# Antibody Fv substitutions against a RelE/StbE family toxin

The target is a type II toxin-antitoxin system mRNA interferase toxin, RelE/StbE family, from Nephila pilipes, possibly a single domain of it.

Target sequence: MVLALHFATKRVRQSLHDFPVRIQRKFEDSLSLLRIDPFAGKRLTGKLAGYWSMRVTHSCRILYTFDSETLCVHRMAYHKRAYQ

Starting Fv, numbered sequentially along each chain: VH: EVQLQESGPSLVKPSQTLSLTCSVTGDSIANDYWSWIRKFPGNKLEYMGYILPTGSTSYHPSLKSRISITRDTSKNQHYLQLSSVTTEDTATYYCANLSLEYWGEGTLVTVSA VL: DIVLTQSPATLSVTPGDSVSLSCRASQSVDKSLHWYQQKSHESPRLLIKYASTRLSGIPSRFSGSGSGTDFTLSINSVETEDFGMYFCQQYSGGLFTFGGGTKLEIK

Modelled complex:
Amino acid sequence: MVLALHFATKRVRQSLHDFPVRIQRKFEDSLSLLRIDPFAGKRLTGKLAGYWSMRVTHSCRILYTFDSETLCVHRMAYHKRAYQ
Amino acid sequence: EVQLQESGPSLVKPSQTLSLTCSVTGDSIANDYWSWIRKFPGNKLEYMGYILPTGSTSYHPSLKSRISITRDTSKNQHYLQLSSVTTEDTATYYCANLSLEYWGEGTLVTVSA
Amino acid sequence: DIVLTQSPATLSVTPGDSVSLSCRASQSVDKSLHWYQQKSHESPRLLIKYASTRLSGIPSRFSGSGSGTDFTLSINSVETEDFGMYFCQQYSGGLFTFGGGTKLEIK
């Protein structure tokens, strides 16, 4: 059972290419793992309640949501920008 | 229906490299993620590592210097190599997909002089 | 590393009894906690994923509960085919760990 991958906007999908190739691979690997187990990330609270975050590197994060069929990526960014 | 089958030698001498093959039928290995697990005498399970479709690997820290997981998509096989084995590596070795929903039958490997 | 502690190590029961098996994580894993059964001479079999989601084909007498650090696998009215080892397993950030297992055996 592997969740379908969806990006919230075209810009979110394209943002992956803003990173160095080594980091792009780490995002892709993290997304593959989240499609198998979306609970492996961190559930967010407060103003971001309902969202989840996955650490890709020390400094990079994925902001996402999911349901029983789909993993939706809302942002791929360096940590300080992931929640803006 | 996905099926996995381990193959390789059942006896390996200390200091040698243990090499196992996992053959997959009913699906392509390019479509899933593949892992190796072992069960020690005494019923303890250890997750050894995995390989992703990108070719990226991740290994248990205690094995990182001795383990290699590779694949050949044209043969629909993935492989485990564990170098410098000792008697403490005696275990039943399983291959599985990453989510651990599909497992091979397991193969007992004994490390003995 | 996240440590999963299963208790009891062994549980001796008579068919028809209802039992609960415990798994405790050293840090929160939310619902990233999965349960496996391994009978003698068989490969492990996934029973429950995401703490409480039973896989297709798994008897309804098996149920899982919990979130965070404390998890329970319940077997309502144990049947003779249920004896064997039960393992919890978690996946967090690319690291997989198994609990030490609970042996369910006939009294």

Every structure and binding outcome here comes from computation, not experimental measurement.

## Heavy p.Tyr50His / light p.Ser32Asn

With heavy p.Tyr50His / light p.Ser32Asn, predicted affinity falls sharply. In the parent, here the starting Fv, heavy Tyr50 rests against target Leu33, while light Ser32 hydrogen-bonds to target Asp37 and touches Phe39. The candidate cannot be placed reliably, so its contacts are unknown and neither substitution can be singled out.

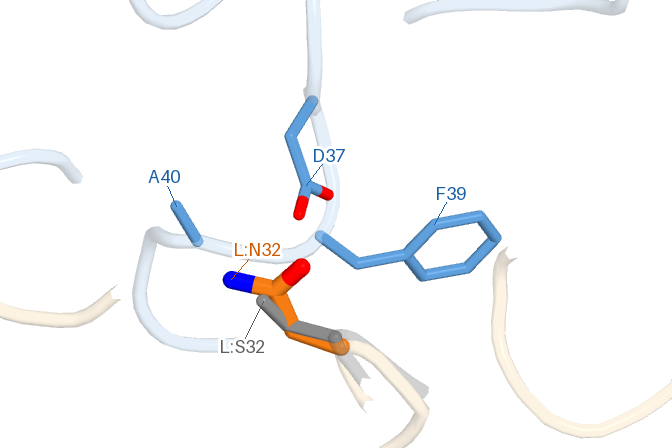
Light p.Ser32Asn is overlaid on the parent's pose near target Asp37, Phe39 and Ala40, with the old side chain gray, the new one orange and target residues blue. Dashes in these pictures mark polar contacts in a single prediction; some don't hold up in repeat predictions, and the text doesn't count them.

## Light p.Ser92Lys

Light p.Ser92Lys leaves the modelled interface about level with the parent. Ser92, in CDR-L3, has no consistent partner, whereas lysine reaches target Ala40 and hydrogen-bonds to the Gly41 backbone. Neighboring light Tyr91 meanwhile trades target Leu33 and Ala40 for Ile36, which may offset the gain. The parent stays.

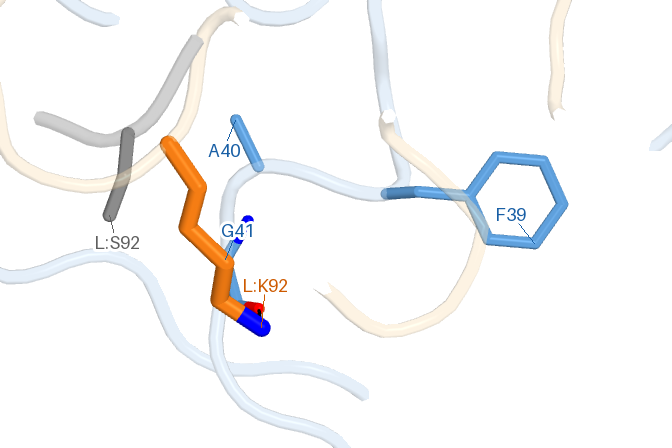
Light p.Ser92Lys is shown with target Phe39, Ala40 and Gly41.

## Heavy p.Ser56Ile / light p.Lys31Ser

The modelled interaction gets much weaker with heavy p.Ser56Ile / light p.Lys31Ser, and no dependable pose emerges. Isoleucine lacks the hydroxyl through which heavy Ser56 bonds to target Arg25 and Asp29. Serine lacks the long chain that light Lys31 lays against target Phe39. Either loss could matter, and both substitutions are dropped.

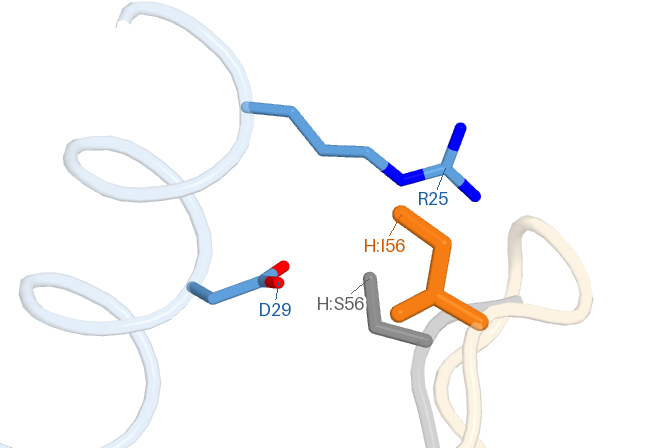
Heavy p.Ser56Ile is overlaid on the parent's pose beside target Arg25 and Asp29.

## Heavy p.Ser56Asp / light p.Ser32Asn

Heavy p.Ser56Asp / light p.Ser32Asn also lowers predicted affinity steeply and leaves the binding position uncertain. An aspartate at heavy 56 might suit target Arg25 but repel Asp29. Since the light serine that bonds to target Asp37 changes too, that explanation remains untested. The parent is unchanged.

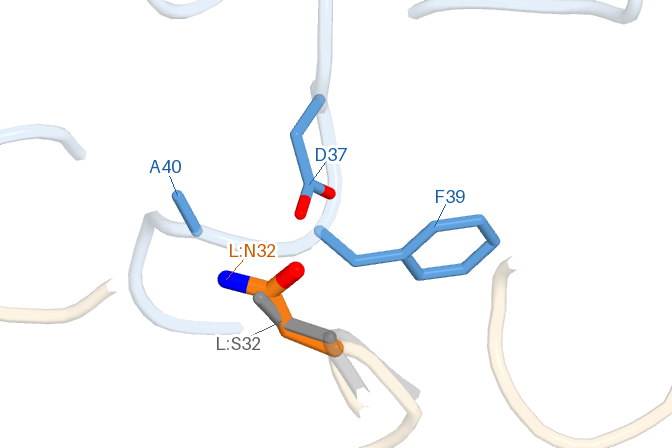
Light p.Ser32Asn is superposed on the parent's pose with target Asp37, Phe39 and Ala40.

## Light p.His34Tyr

On making light p.His34Tyr, the modelled interface improves greatly. His34, in CDR-L1, hydrogen-bonds to target Asp37; tyrosine keeps a bond there and also sits closely against that residue. The longer aromatic side chain probably fills the space better, outweighing a lost contact between light Lys49 and target Met1. This candidate becomes the parent.

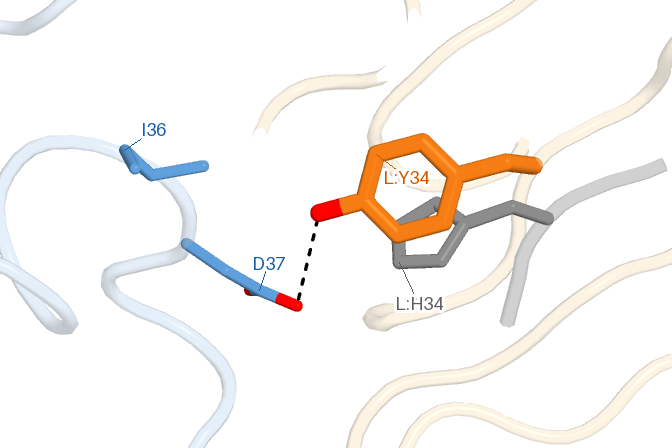
Light p.His34Tyr appears beside target Ile36 and Asp37.

## Light p.Tyr50Leu

Predicted affinity drops steeply with light p.Tyr50Leu, which yields no trustworthy pose. This CDR-L2 tyrosine hydrogen-bonds to the backbone of target Ile36 and lies along Ile36, Asp37, Pro38 and Phe39. Leucine offers neither the hydroxyl nor the broad ring, so hydrophobicity alone seems insufficient. Tyr50 is retained.

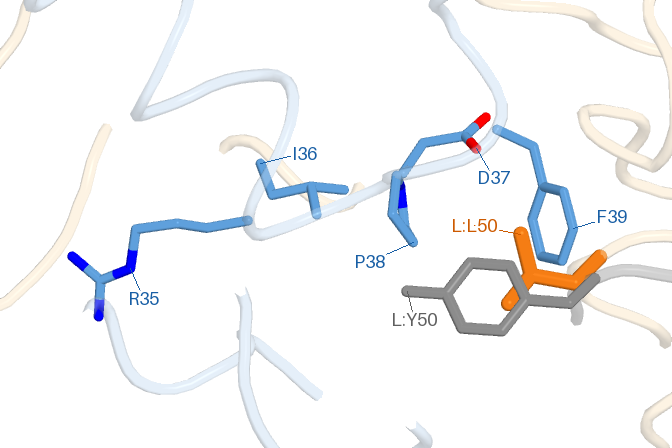
Light p.Tyr50Leu is shown with target Arg35 through Phe39.

## Light p.Ser32Lys

Light p.Ser32Lys makes the modelled interaction far weaker. Lysine might in principle pair with target Asp37, the serine's hydrogen-bond partner, yet the complex no longer settles into a reliable arrangement. There may be too little room beside Asp37 and Phe39, and the substitution is discarded.

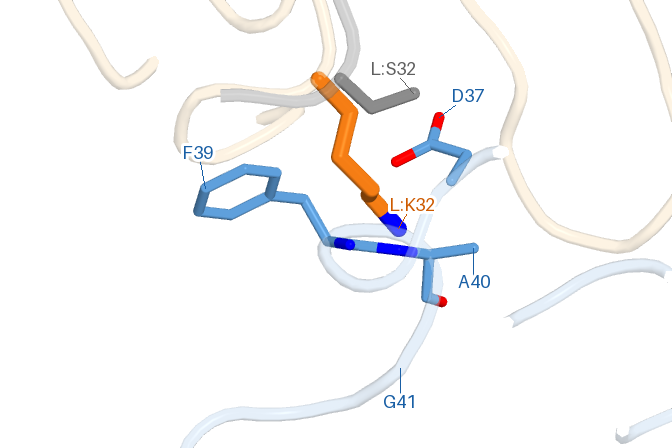
Light p.Ser32Lys is overlaid on the parent's pose near target Asp37, Phe39, Ala40 and Gly41.

## Light p.Ser32Asn

With light p.Ser32Asn alone, the modelled interface deteriorates severely and the pose is again uncertain. Even a modestly larger, neutral hydrogen-bond donor fails to replace the serine at target Asp37, suggesting a tight geometric requirement. This could account for both earlier pairs containing Asn32, though it does not clear their heavy-chain substitutions. Serine stays.

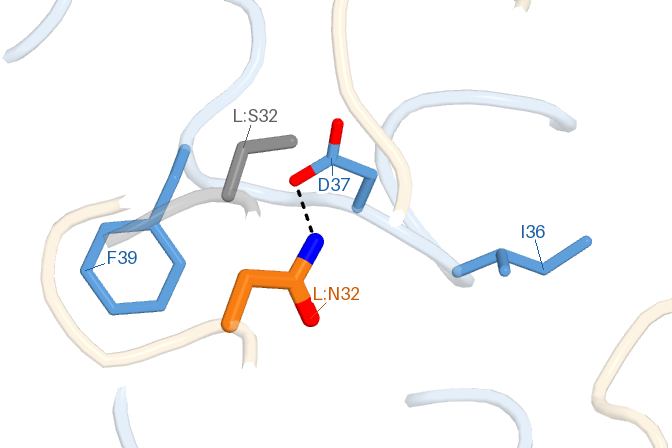
Light p.Ser32Asn is drawn with target Ile36, Asp37 and Phe39.

## Light p.Tyr91Lys

Predicted affinity rises with light p.Tyr91Lys. The tyrosine in CDR-L3 leans on target Leu33, Asp37 and Ala40, while lysine only grazes Ile36, Asp37 and Ala40, so the contacts do not explain the gain. A positive charge near Asp37 may help, although no salt bridge is seen. Lys91 is carried forward.

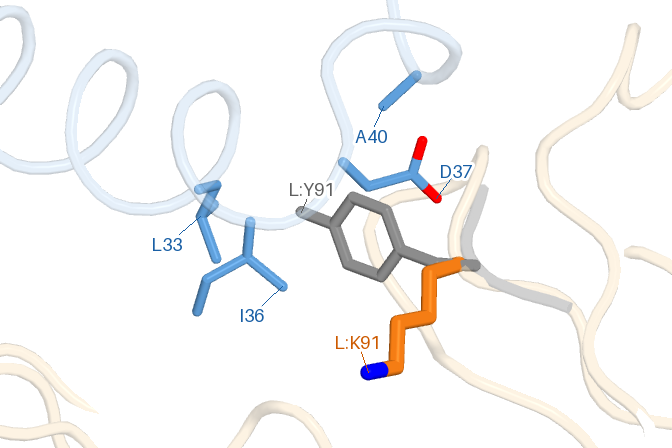
Light p.Tyr91Lys is shown among target Leu33, Ile36, Asp37 and Ala40.

## Heavy p.Tyr33Ser / light p.Ser92Lys

The modelled interaction gets stronger with heavy p.Tyr33Ser / light p.Ser92Lys. Heavy Tyr33, in CDR-H1, touches target Ser32 and Ile36, and its replacement makes no lasting contact. Light 92 goes from brushing target Ala40 to resting against it and hydrogen-bonding to the Phe39 and Gly41 backbone, while light Ser32 loses touch with Phe39. This candidate alone cannot apportion the credit, and both substitutions enter the parent.

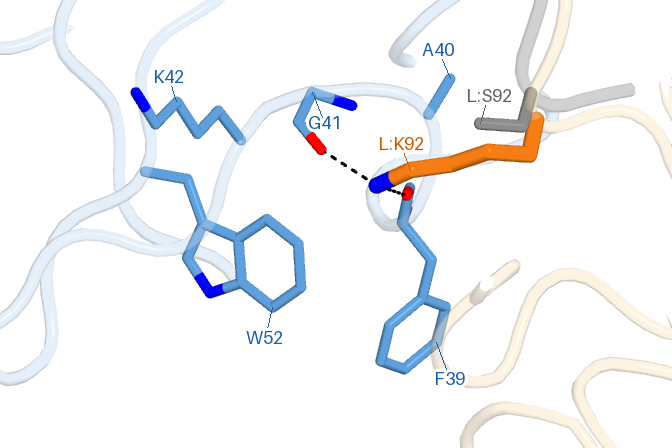
Light p.Ser92Lys appears with target Phe39, Ala40, Gly41, Lys42 and Trp52.

## Light p.Tyr34Arg

Light p.Tyr34Arg brings a large fall in predicted affinity. Despite its charge, arginine gives up tyrosine's hydrogen bond and close fit with target Asp37 and bonds to the Ile36 backbone instead. Light Lys91 gains contact with Ile36 too. Engaging Asp37 in the right geometry apparently matters more than opposite charge, and Tyr34 remains.

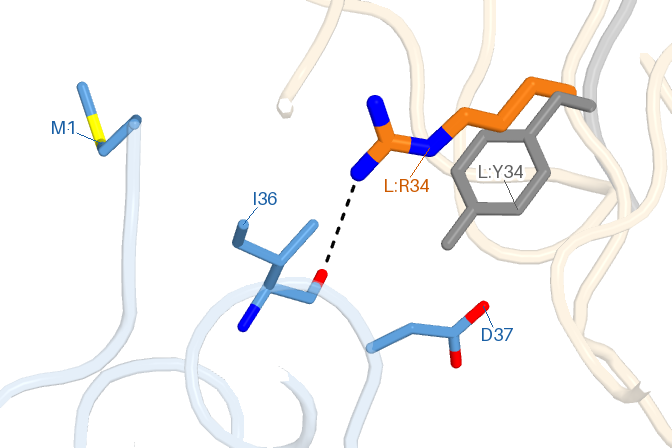
Light p.Tyr34Arg is shown with target Met1, Ile36 and Asp37.

## Light p.Asp30Gly / p.Ser32Ile

Under light p.Asp30Gly / p.Ser32Ile, the modelled interface deteriorates badly, with no credible placement. Glycine removes a side chain that lies against target Phe39 and Trp52, and isoleucine puts branched bulk where serine bonds to Asp37. The result fits the apparent intolerance of light 32, but the cost of Gly30 cannot be separated. Neither is kept.

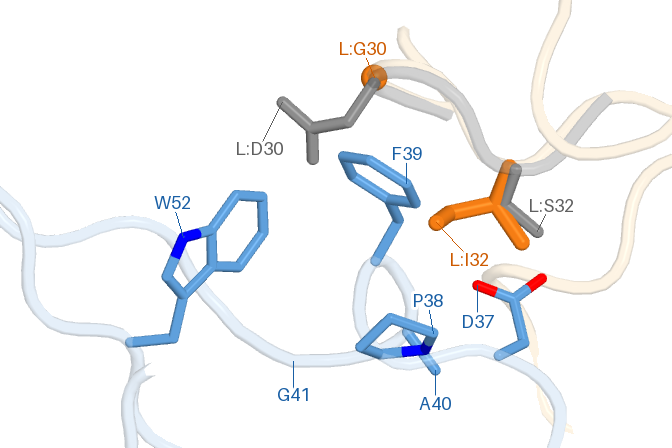
Light p.Asp30Gly / p.Ser32Ile is overlaid on the parent's pose with target Asp37 through Gly41 and Trp52.

## Light p.Lys92Ser

The reversion light p.Lys92Ser leaves predicted affinity essentially unchanged. The backbone bonds to target Phe39 and Gly41 disappear and Ala40 is only skimmed, but light Asp30 picks up target Arg43 and light Ser32 regains Phe39. Lysine thus looks dispensable, which points to heavy Ser33 as the likelier source of the earlier paired gain, for reasons the contacts do not reveal. The parent keeps Lys92.

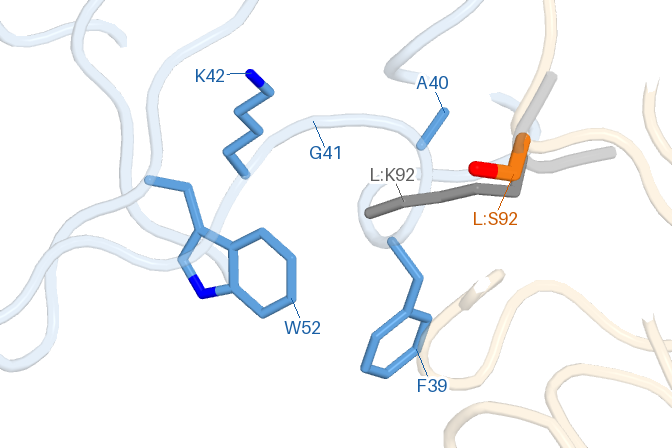
Light p.Lys92Ser is drawn beside target Phe39, Ala40, Gly41, Lys42 and Trp52.

## Heavy p.Tyr50Ala

Heavy p.Tyr50Ala weakens the modelled interaction dramatically. The CDR-H2 ring covers target Leu33, which alanine does not reach. Light Phe96 now touches Leu33 and light Ser32 touches Phe39, without making up the loss. A large ring over this leucine appears valuable, so the tyrosine stays.

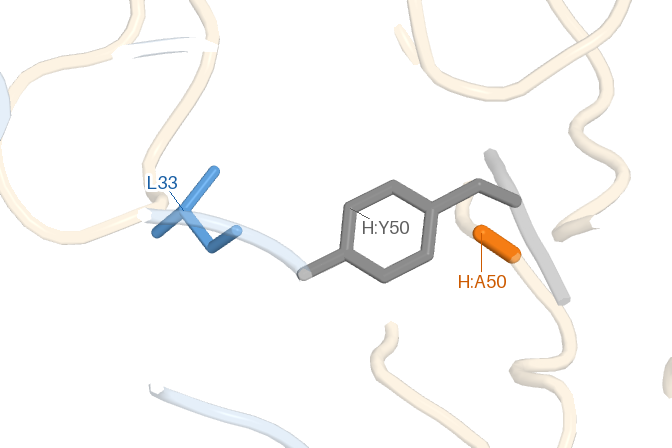
Heavy p.Tyr50Ala is shown with target Leu33.

## Heavy p.Ser56Thr / p.Leu98Ile

The modelled interface holds steady with heavy p.Ser56Thr / p.Leu98Ile. Threonine preserves the hydrogen bonds to target Arg25 and Asp29 and fits against Asp29, while isoleucine in CDR-H3 maintains contact with target Ile36. Heavy Leu52 also gains target Leu33. The conservative pair seems tolerated but offers no advantage, and the parent stands.

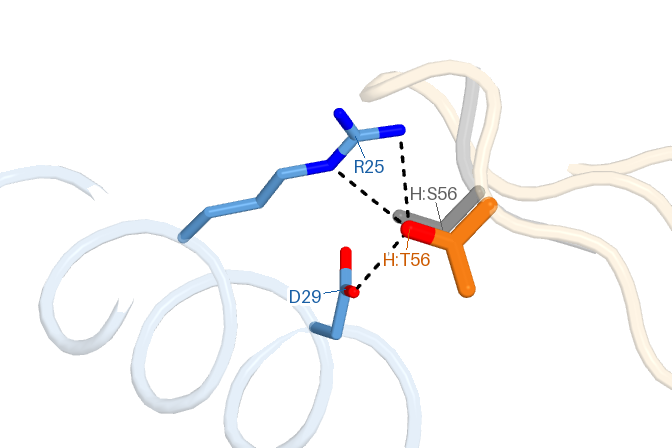
Heavy p.Ser56Thr appears beside target Arg25 and Asp29.

## What the predictions favor

The best design carries heavy p.Tyr33Ser and light p.His34Tyr / p.Tyr91Lys / p.Ser92Lys. Its interface is confidently modelled, and its predicted affinity is far above that of the starting Fv.

Best design: VH: EVQLQESGPSLVKPSQTLSLTCSVTGDSIANDSWSWIRKFPGNKLEYMGYILPTGSTSYHPSLKSRISITRDTSKNQHYLQLSSVTTEDTATYYCANLSLEYWGEGTLVTVSA VL: DIVLTQSPATLSVTPGDSVSLSCRASQSVDKSLYWYQQKSHESPRLLIKYASTRLSGIPSRFSGSGSGTDFTLSINSVETEDFGMYFCQQKKGGLFTFGGGTKLEIK

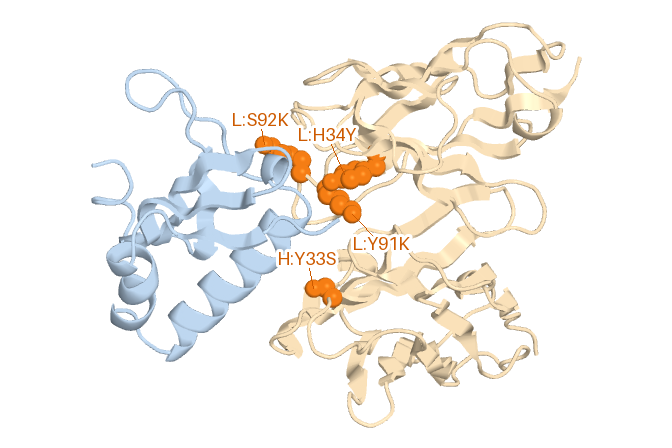
The whole complex shows the target in pale blue and the Fv in pale orange, with side chains that differ from the start as orange spheres.

The predictions favor a close fit around target Asp37: a small serine at light 32, a hydrogen-bonding tyrosine at light 34 and lysine rather than tyrosine at light 91. Light Tyr50 supplies a ring and hydroxyl along target Ile36 through Phe39, with light Asp30 and Lys31 also bordering Phe39.

On the heavy chain, they favor Tyr50 over target Leu33, an aliphatic residue at 98 against Ile36, and small hydroxyl side chains at 54 and 56 facing Arg25 and Asp29, though 54 is never varied and 56 never alone. Heavy 33 seems better small, and light 92 accepts serine or lysine.

They argue against enlarging light 32, removing either Tyr50 ring, or assuming that any positive charge near Asp37 will help. Extra contacts alone do not guarantee higher predicted affinity.